User: The target is a YcfA family protein from Cyanophyceae.

Target sequence: MPKKIRELKSMLLKAGFTYRPAKGSHTVWIHELLPELPLTIAGKDGDDAKLYLEKEVKQRLKKLEELK

Starting nanobody, numbered sequentially: EVQLVESGGGLVQPGGSLRLSCAASGFTFSDHQLSWVRQAPGKGLEWVATISPSGRIKDYVDSVQGRFTISRDNAKKSLYLQMNSLRAEDTAVYYCARELLPDDNGNLYAEKRGQGTLVTVSS

Modelled complex:
Amino acid sequence: MPKKIRELKSMLLKAGFTYRPAKGSHTVWIHELLPELPLTIAGKDGDDAKLYLEKEVKQRLKKLEELK
Amino acid sequence: EVQLVESGGGLVQPGGSLRLSCAASGFTFSDHQLSWVRQAPGKGLEWVATISPSGRIKDYVDSVQGRFTISRDNAKKSLYLQMNSLRAEDTAVYYCARELLPDDNGNLYAEKRGQGTLVTVSS
């Protein structure tokens, strides 16, 4: 089952990401420890996330875990 | 309960400066990003600046880049906006906000914001 956009945003917030609004419903997400890997998220909070976005979030969370 | 209280607004001439403050309570201040947003008369909310929990990442809307500086003091649970080289277009009610909610049409909503502080830039 795909995660909702809202769920991915919650995961990023818990991991210490900061976000700002961008055009339309887009948000740009950055972590201080991964400044080279910003992530733009589009779509409504209630929409299902596409697989590529789930993978991008998981990869960033894995990189953060490896820096511990 | 989350409370955010803005202050420091006023009437200033073009080219002038103001420093806005936001006092926060009811949450762990250092765990959250914070933003300034503003609302000009008859318009929707506009995002102005965001600062990361540690204060190391700061970002600004293009129209204020180089003129405004966002900062925070986690020990005092306070957020600040230094506004220099003010223009008539900066006239608005300024709010500090914890959460930003853009919709599909690009309208911005900000939950957990204060009542705002009015900045008027006029001759």
């Amino acid at each position: 089952m795909p995660k909702k956009i809202r769920e991915l945003k919650s995961m990023l917030l818990k991991a210490g990401f900061t976000y700002r609004p961008a055009k339309g419903s887009h948000t740009v997400w950055i972590h201080e420890l991964l400044p080279e890997l910003p992530l733009t998220i589009a779509g409504k909070d209630g929409d299902d996330a596409k697989l590529y976005l789930e993978k991008e979030v998981k990869q960033r969370l894995k990189k953060l875990e490896e820096l511990k | 309960e989350v409370q955010l209280v803005e202050s420091g607004g006023g009437l200033v001439q073009p080219g002038g400066s103001l420093r806005l403050s936001c006092a926060a309570s009811g949450f762990t201040f250092s765990d959250h990003q914070l933003s300034w947003v503003r609302q000009a008369p008859g318009k929707g909310l506009e995002w102005v600046a965001t600062i990361s929990p540690s204060g190391r990442i700061k970002d600004y809307v293009d129209s204020v880049q180089g003129r405004f500086t966002i900062s925070r003091d986690n020990a005092k649970k306070s957020l600040y906006l230094q506004m220099n080289s003010l223009r008539a277009e900066d006239t608005a009610v300024y709010y500090c906000a914890r959460e930003l909610l853009p919709d599909d049409n690009g309208n911005l909503y900000a939950e957990k914001r204060g009542q705002g502080t009015l900045v008027t830039v006029s001759s």

Reply: Every structure and effect on binding here is computed, not measured.

User: The first design puts asparagine in place of Asp59 in CDR2, which salt-bridges to target Arg20, and glutamine in place of Pro102 in CDR3, which rests on target Thr27. How does it fare against the start, our reference?

Reply: It is predicted to fare worse. Gln102 reaches target Gly24 and Ser25, but Asn59 meets Arg20 without a salt bridge, and packing thins elsewhere. The missing charge may contribute.

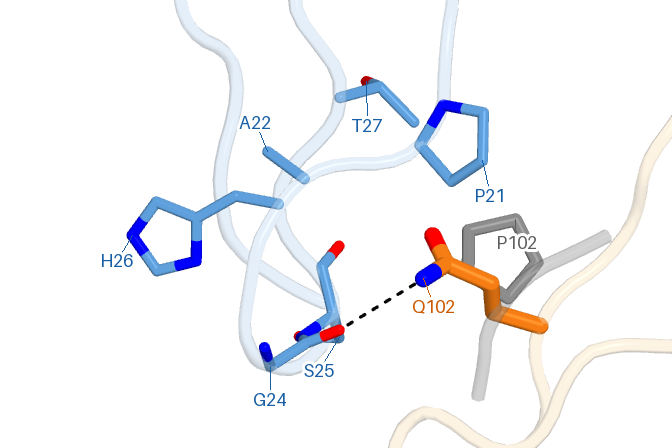
Glutamine (orange) in place of Pro102 (gray), with target Gly24, Ser25 and Thr27 in blue. Dashes in these pictures mark polar contacts in a single prediction; the description keeps to bonds found in a majority of the models.

User: With phenylalanine in place of both Pro102 and Leu101, which has no lasting contact, can the nanobody out-bind the reference?

Reply: Yes, it is predicted to, and it becomes the reference. Phe102 covers target Pro21 and Ser25, while Phe101 grazes target Asp45. Ring packing probably outweighs contacts lost elsewhere, though neither mutation is isolated.

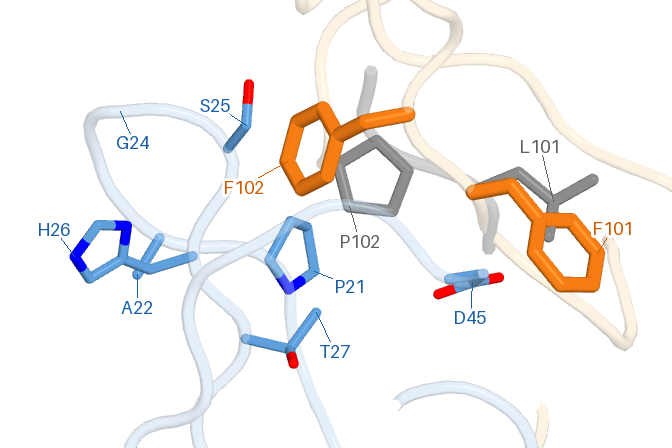
Phenylalanine in place of Leu101 and Pro102, with target Pro21, Ser25 and Asp45.

User: Would tyrosine in place of Ser54, which hydrogen-bonds from CDR2 to target Glu32, mature affinity?

Reply: No, predicted affinity erodes. Tyr54 only brushes Glu32, its hydroxyl probably held too far out to bond.

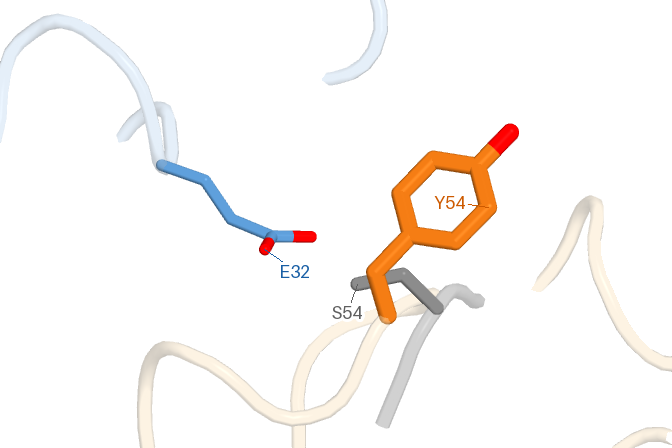
Tyrosine in place of Ser54, with target Glu32.

User: How about lysine in place of Ser54 and tyrosine in place of Asp59, the partners of target Glu32 and Arg20?

Reply: That fares worse in the prediction. Lys54 finds no stable partner, and Tyr59 lies against target Arg20 and Ile30 without the salt bridge. Extra packing apparently cannot replace the polar bonds.

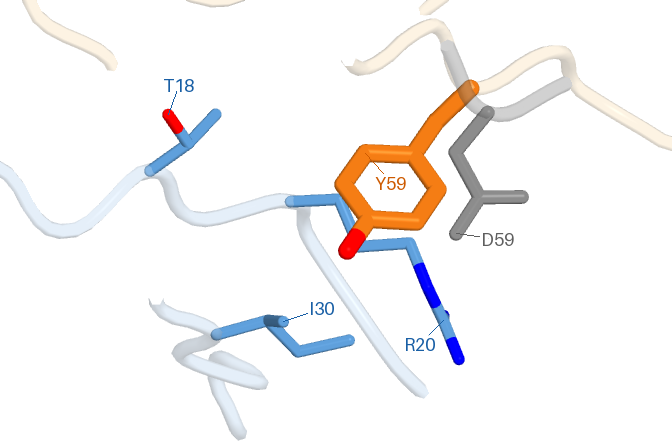
Tyrosine in place of Asp59, with target Arg20 and Ile30.

User: In CDR3, Leu100 touches target Pro21 and makes a backbone hydrogen bond to target Tyr19. Can valine in its place, with tyrosine in place of Phe102, out-bind the reference?

Reply: No, it is predicted to fall far short. Val100 loses the hydrogen bond, and Tyr102 shifts from target Ser25 toward Ala22 and Lys23. The loop may sit less well, despite new bonds from binder Asp103 and Asp104.

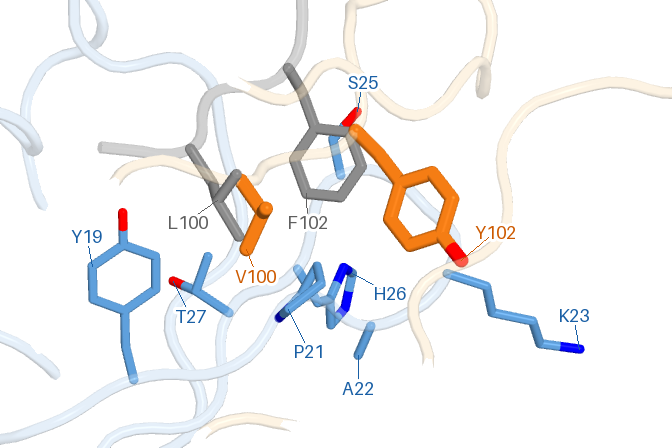
Valine in place of Leu100 and tyrosine in place of Phe102, with target Tyr19, Pro21 and Lys23.

User: Would aspartate in place of Gly106, which skims target Ser25 from CDR3, be affinity-maturing?

Reply: Yes, computed affinity improves, making this the reference. Asp106 packs against Ser25, hydrogen-bonds to it and salt-bridges to target Lys44. Its carboxylate seems to suit both the hydroxyl and the positive charge.

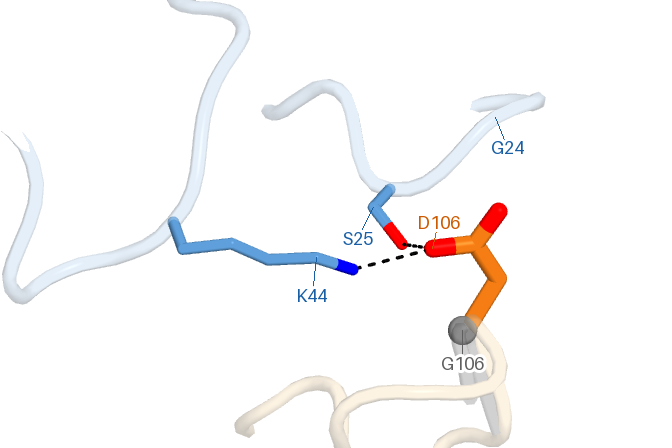
Aspartate in place of Gly106, with target Ser25 and Lys44.

User: How does threonine in place of Arg98 fare alongside alanine in place of Asp103? These CDR3 residues only graze target Tyr19 and Lys44, respectively.

Reply: Worse, by prediction. Thr98 still grazes Tyr19, Ala103 makes no lasting contact, and binder Asp106 loses its salt bridge, suggesting an indirect effect on the loop.

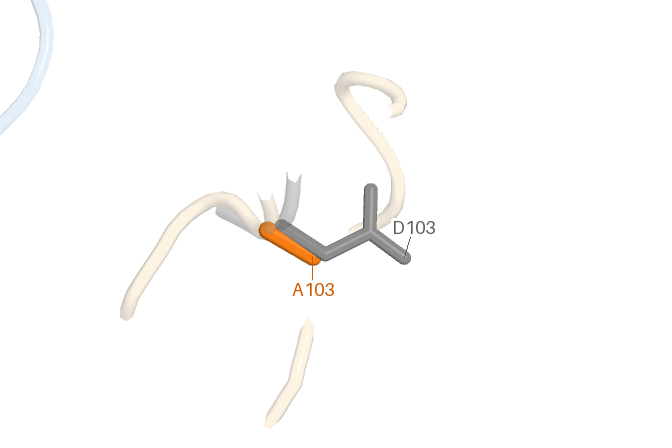
Alanine in place of Asp103, with no target residue near enough to show.

User: In CDR2, Ser52 contacts target Thr18, and Ile57 contacts target Ile30 and Glu32. Can threonine in place of Ser52 and valine in place of Ile57 beat the reference?

Reply: No, predicted binding falls far short, and no reliable pose emerges. There are therefore no contacts to explain why such conservative mutations cost so much.

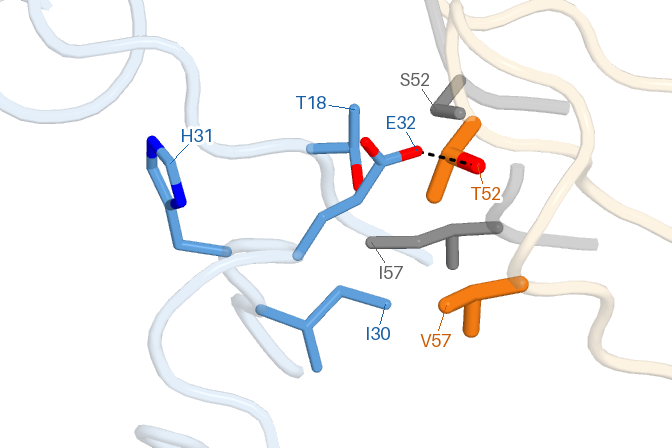
Threonine in place of Ser52 and valine in place of Ile57, with target Thr18, Ile30 and Glu32.

User: Would alanine in place of Pro53 in CDR2 and glycine in place of Glu99 in CDR3 mature affinity? The originals just brush target Thr18 and Tyr19, respectively.

Reply: Yes, modelled affinity rises, and both mutations join the reference. Ala53 has no stable contact and Gly99 only brushes Tyr19, so contacts do not explain the gain.

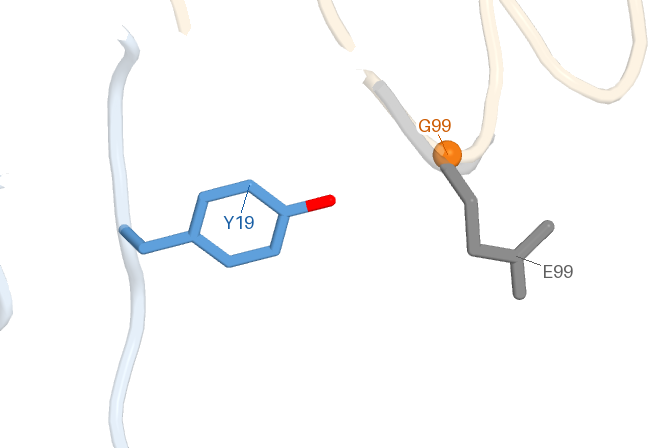
Glycine in place of Glu99, with target Tyr19.

User: How does methionine fare in place of Ile57, which lies on target Ile30 and Glu32?

Reply: About equally in the prediction, so isoleucine stays. Met57 keeps both contacts and adds target His31, a gain perhaps offset by its flexibility.

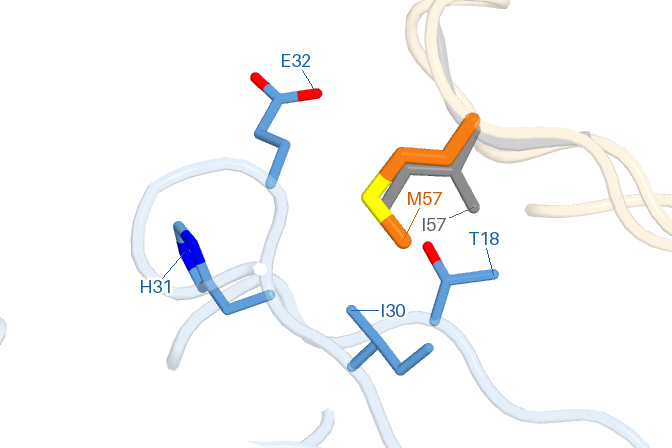
Methionine in place of Ile57, with target Ile30, His31 and Glu32.

User: Can valine in place of Leu100, beside target Tyr19 and Pro21, out-bind the reference by itself?

Reply: No, it is expected to fall short. The backbone hydrogen bond survives, but the Pro21 contact goes, probably because valine is too short.

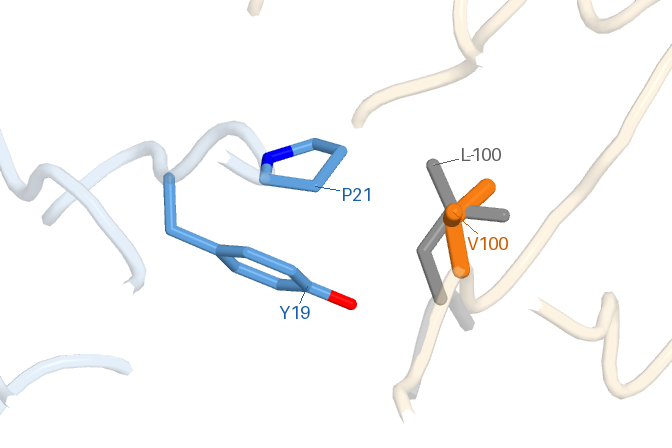
Valine in place of Leu100, with target Tyr19 and Pro21.

User: Phe101 skims target Tyr19 and Asp45, while Phe102 covers target Pro21 and Ser25. Would tyrosine in place of Phe101 and methionine in place of Phe102 mature affinity?

Reply: No, computed affinity erodes. Tyr101 has no lasting partner, and Met102 keeps both contacts. Target Lys44 switches its salt bridge from binder Asp106 to Asp104, possibly a poorer arrangement.

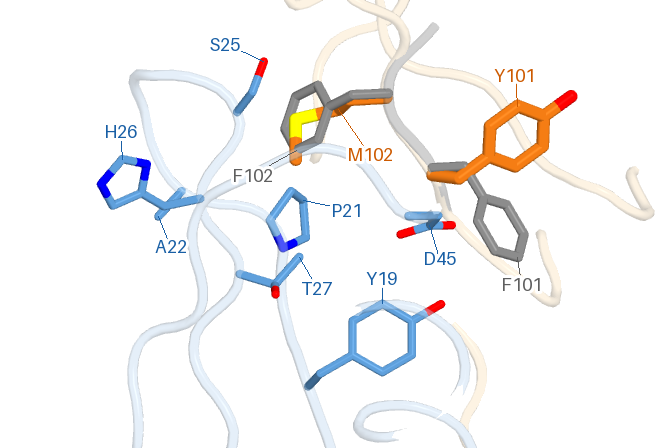
Tyrosine in place of Phe101 and methionine in place of Phe102, with target Pro21, Ser25 and Asp45.

User: In CDR2, Thr50 grazes target Thr18, Tyr19 and Arg20. How does leucine in its place fare, with phenylalanine in place of Ser52, which rests on Thr18?

Reply: It is predicted to fare far worse. The nanobody cannot be placed with confidence, perhaps because the larger side chains crowd the target's strand.

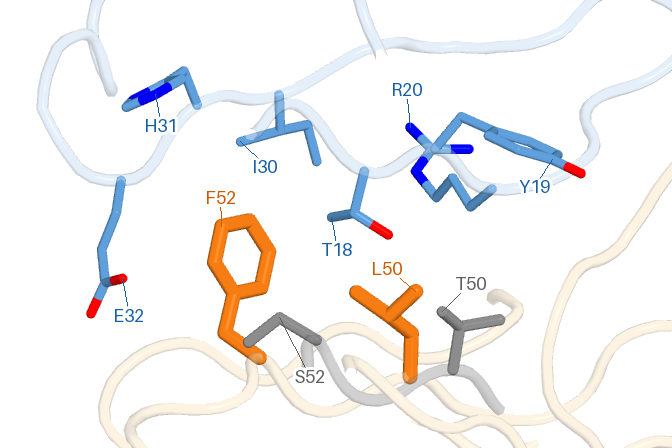
Leucine in place of Thr50 and phenylalanine in place of Ser52, with target Thr18, Tyr19 and Arg20.

User: Can serine in place of Asp106, the partner of target Ser25 and Lys44, beat the reference alongside tryptophan in place of Leu108, a CDR3 contact of target Pro21?

Reply: No, modelled binding falls far short. Ser106 hardly reaches Ser25, the salt bridge disappears, and Trp108 only skims Pro21. Both polar and packing losses likely matter.

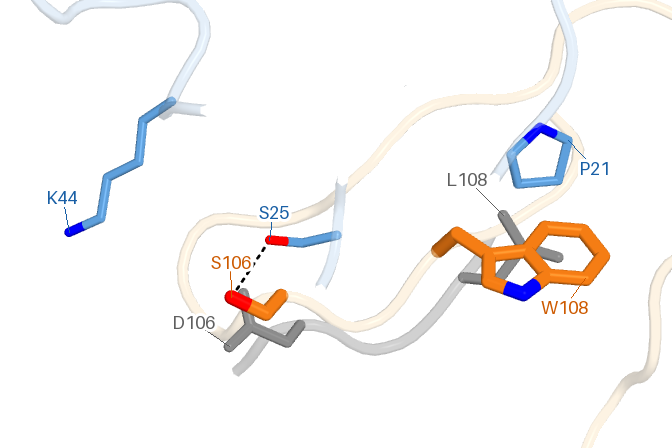
Serine in place of Asp106 and tryptophan in place of Leu108, with target Pro21, Ser25 and Lys44.

User: Would serine in place of Phe102, over target Pro21 and Ser25, be affinity-maturing?

Reply: No, predicted affinity drops. Ser102 keeps only Ser25, and binder Asp106 loses its salt bridge. The ring may both cover Pro21 and position the loop.

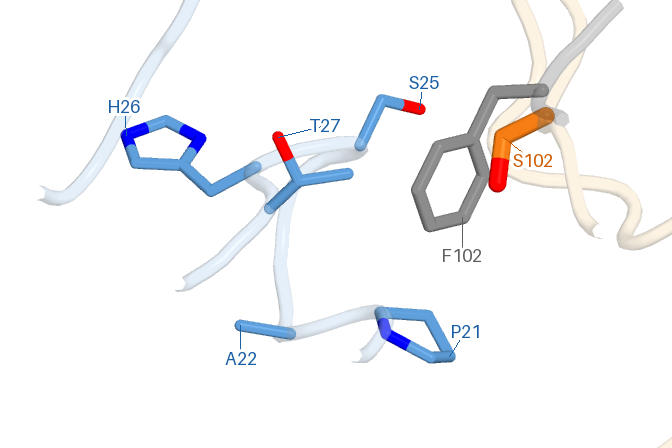
Serine in place of Phe102, with target Pro21 and Ser25.

User: How does valine in place of Leu100, on target Pro21, fare with tyrosine in place of Asp106, bonded to target Ser25 and Lys44?

Reply: Worse, as modelled. Val100 again loses Pro21, and Tyr106 touches Ser25 and Lys44 without the polar bonds. Valine already hurts alone, so tyrosine's share is unclear.

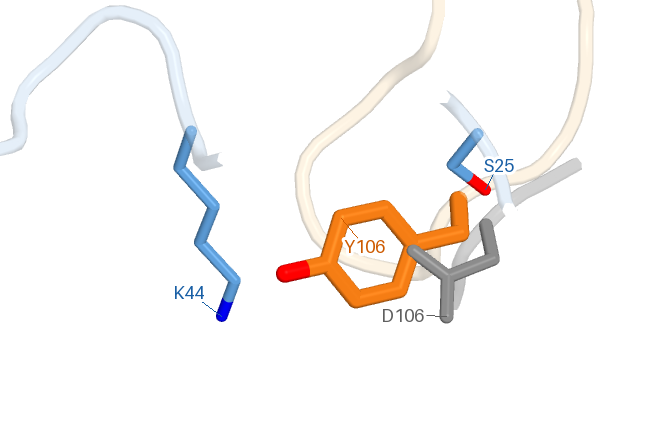
Tyrosine in place of Asp106, with target Ser25 and Lys44.

User: Gln33 in CDR1 lies against target Thr18 and Tyr19, hydrogen-bonding to the latter's backbone. Can histidine in its place, with tyrosine in place of Thr50 beside the same strand, out-bind the reference?

Reply: No, it is predicted to fall far short, with no trustworthy pose. Crowding or a lost hydrogen bond could be responsible.

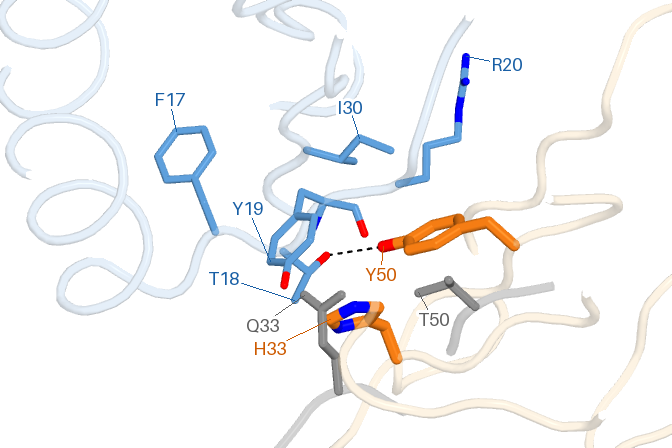
Histidine in place of Gln33 and tyrosine in place of Thr50, with target Thr18, Tyr19 and Arg20.

User: Which design is best overall?

Reply: The one carrying Ala53, Gly99, Phe101, Phe102 and Asp106. It has a confidently modelled interface and is predicted to bind far better than the start.

Its sequence: EVQLVESGGGLVQPGGSLRLSCAASGFTFSDHQLSWVRQAPGKGLEWVATISASGRIKDYVDSVQGRFTISRDNAKKSLYLQMNSLRAEDTAVYYCARGLFFDDNDNLYAEKRGQGTLVTVSS

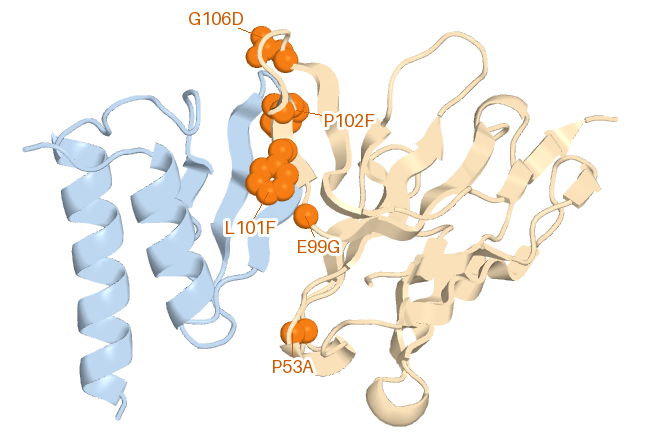
The final complex, with the target pale blue, the binder pale orange and the mutated side chains as orange spheres.

User: What does this target want from a binder?

Reply: The predictions favor hydrophobic cover for target Pro21, supplied by the binder's framework Trp47 and its Leu100, Phe102 and Leu108. They also favor complementary polar groups: Asp59 for target Arg20, Asp106 for target Ser25 and Lys44, and Ser54 and Arg56 for target Glu32. Binder Gln33 bonds to the backbone of target Tyr19, small Ser52 fits against target Thr18, and either isoleucine or methionine at 57 suits target Ile30.

They disfavor shortening binder residues 100 or 102 and putting tyrosine at 54. Paired mutations, where blame is less certain, also argue against removing the charges at 59 and 106 or adding bulk at 50 and 52.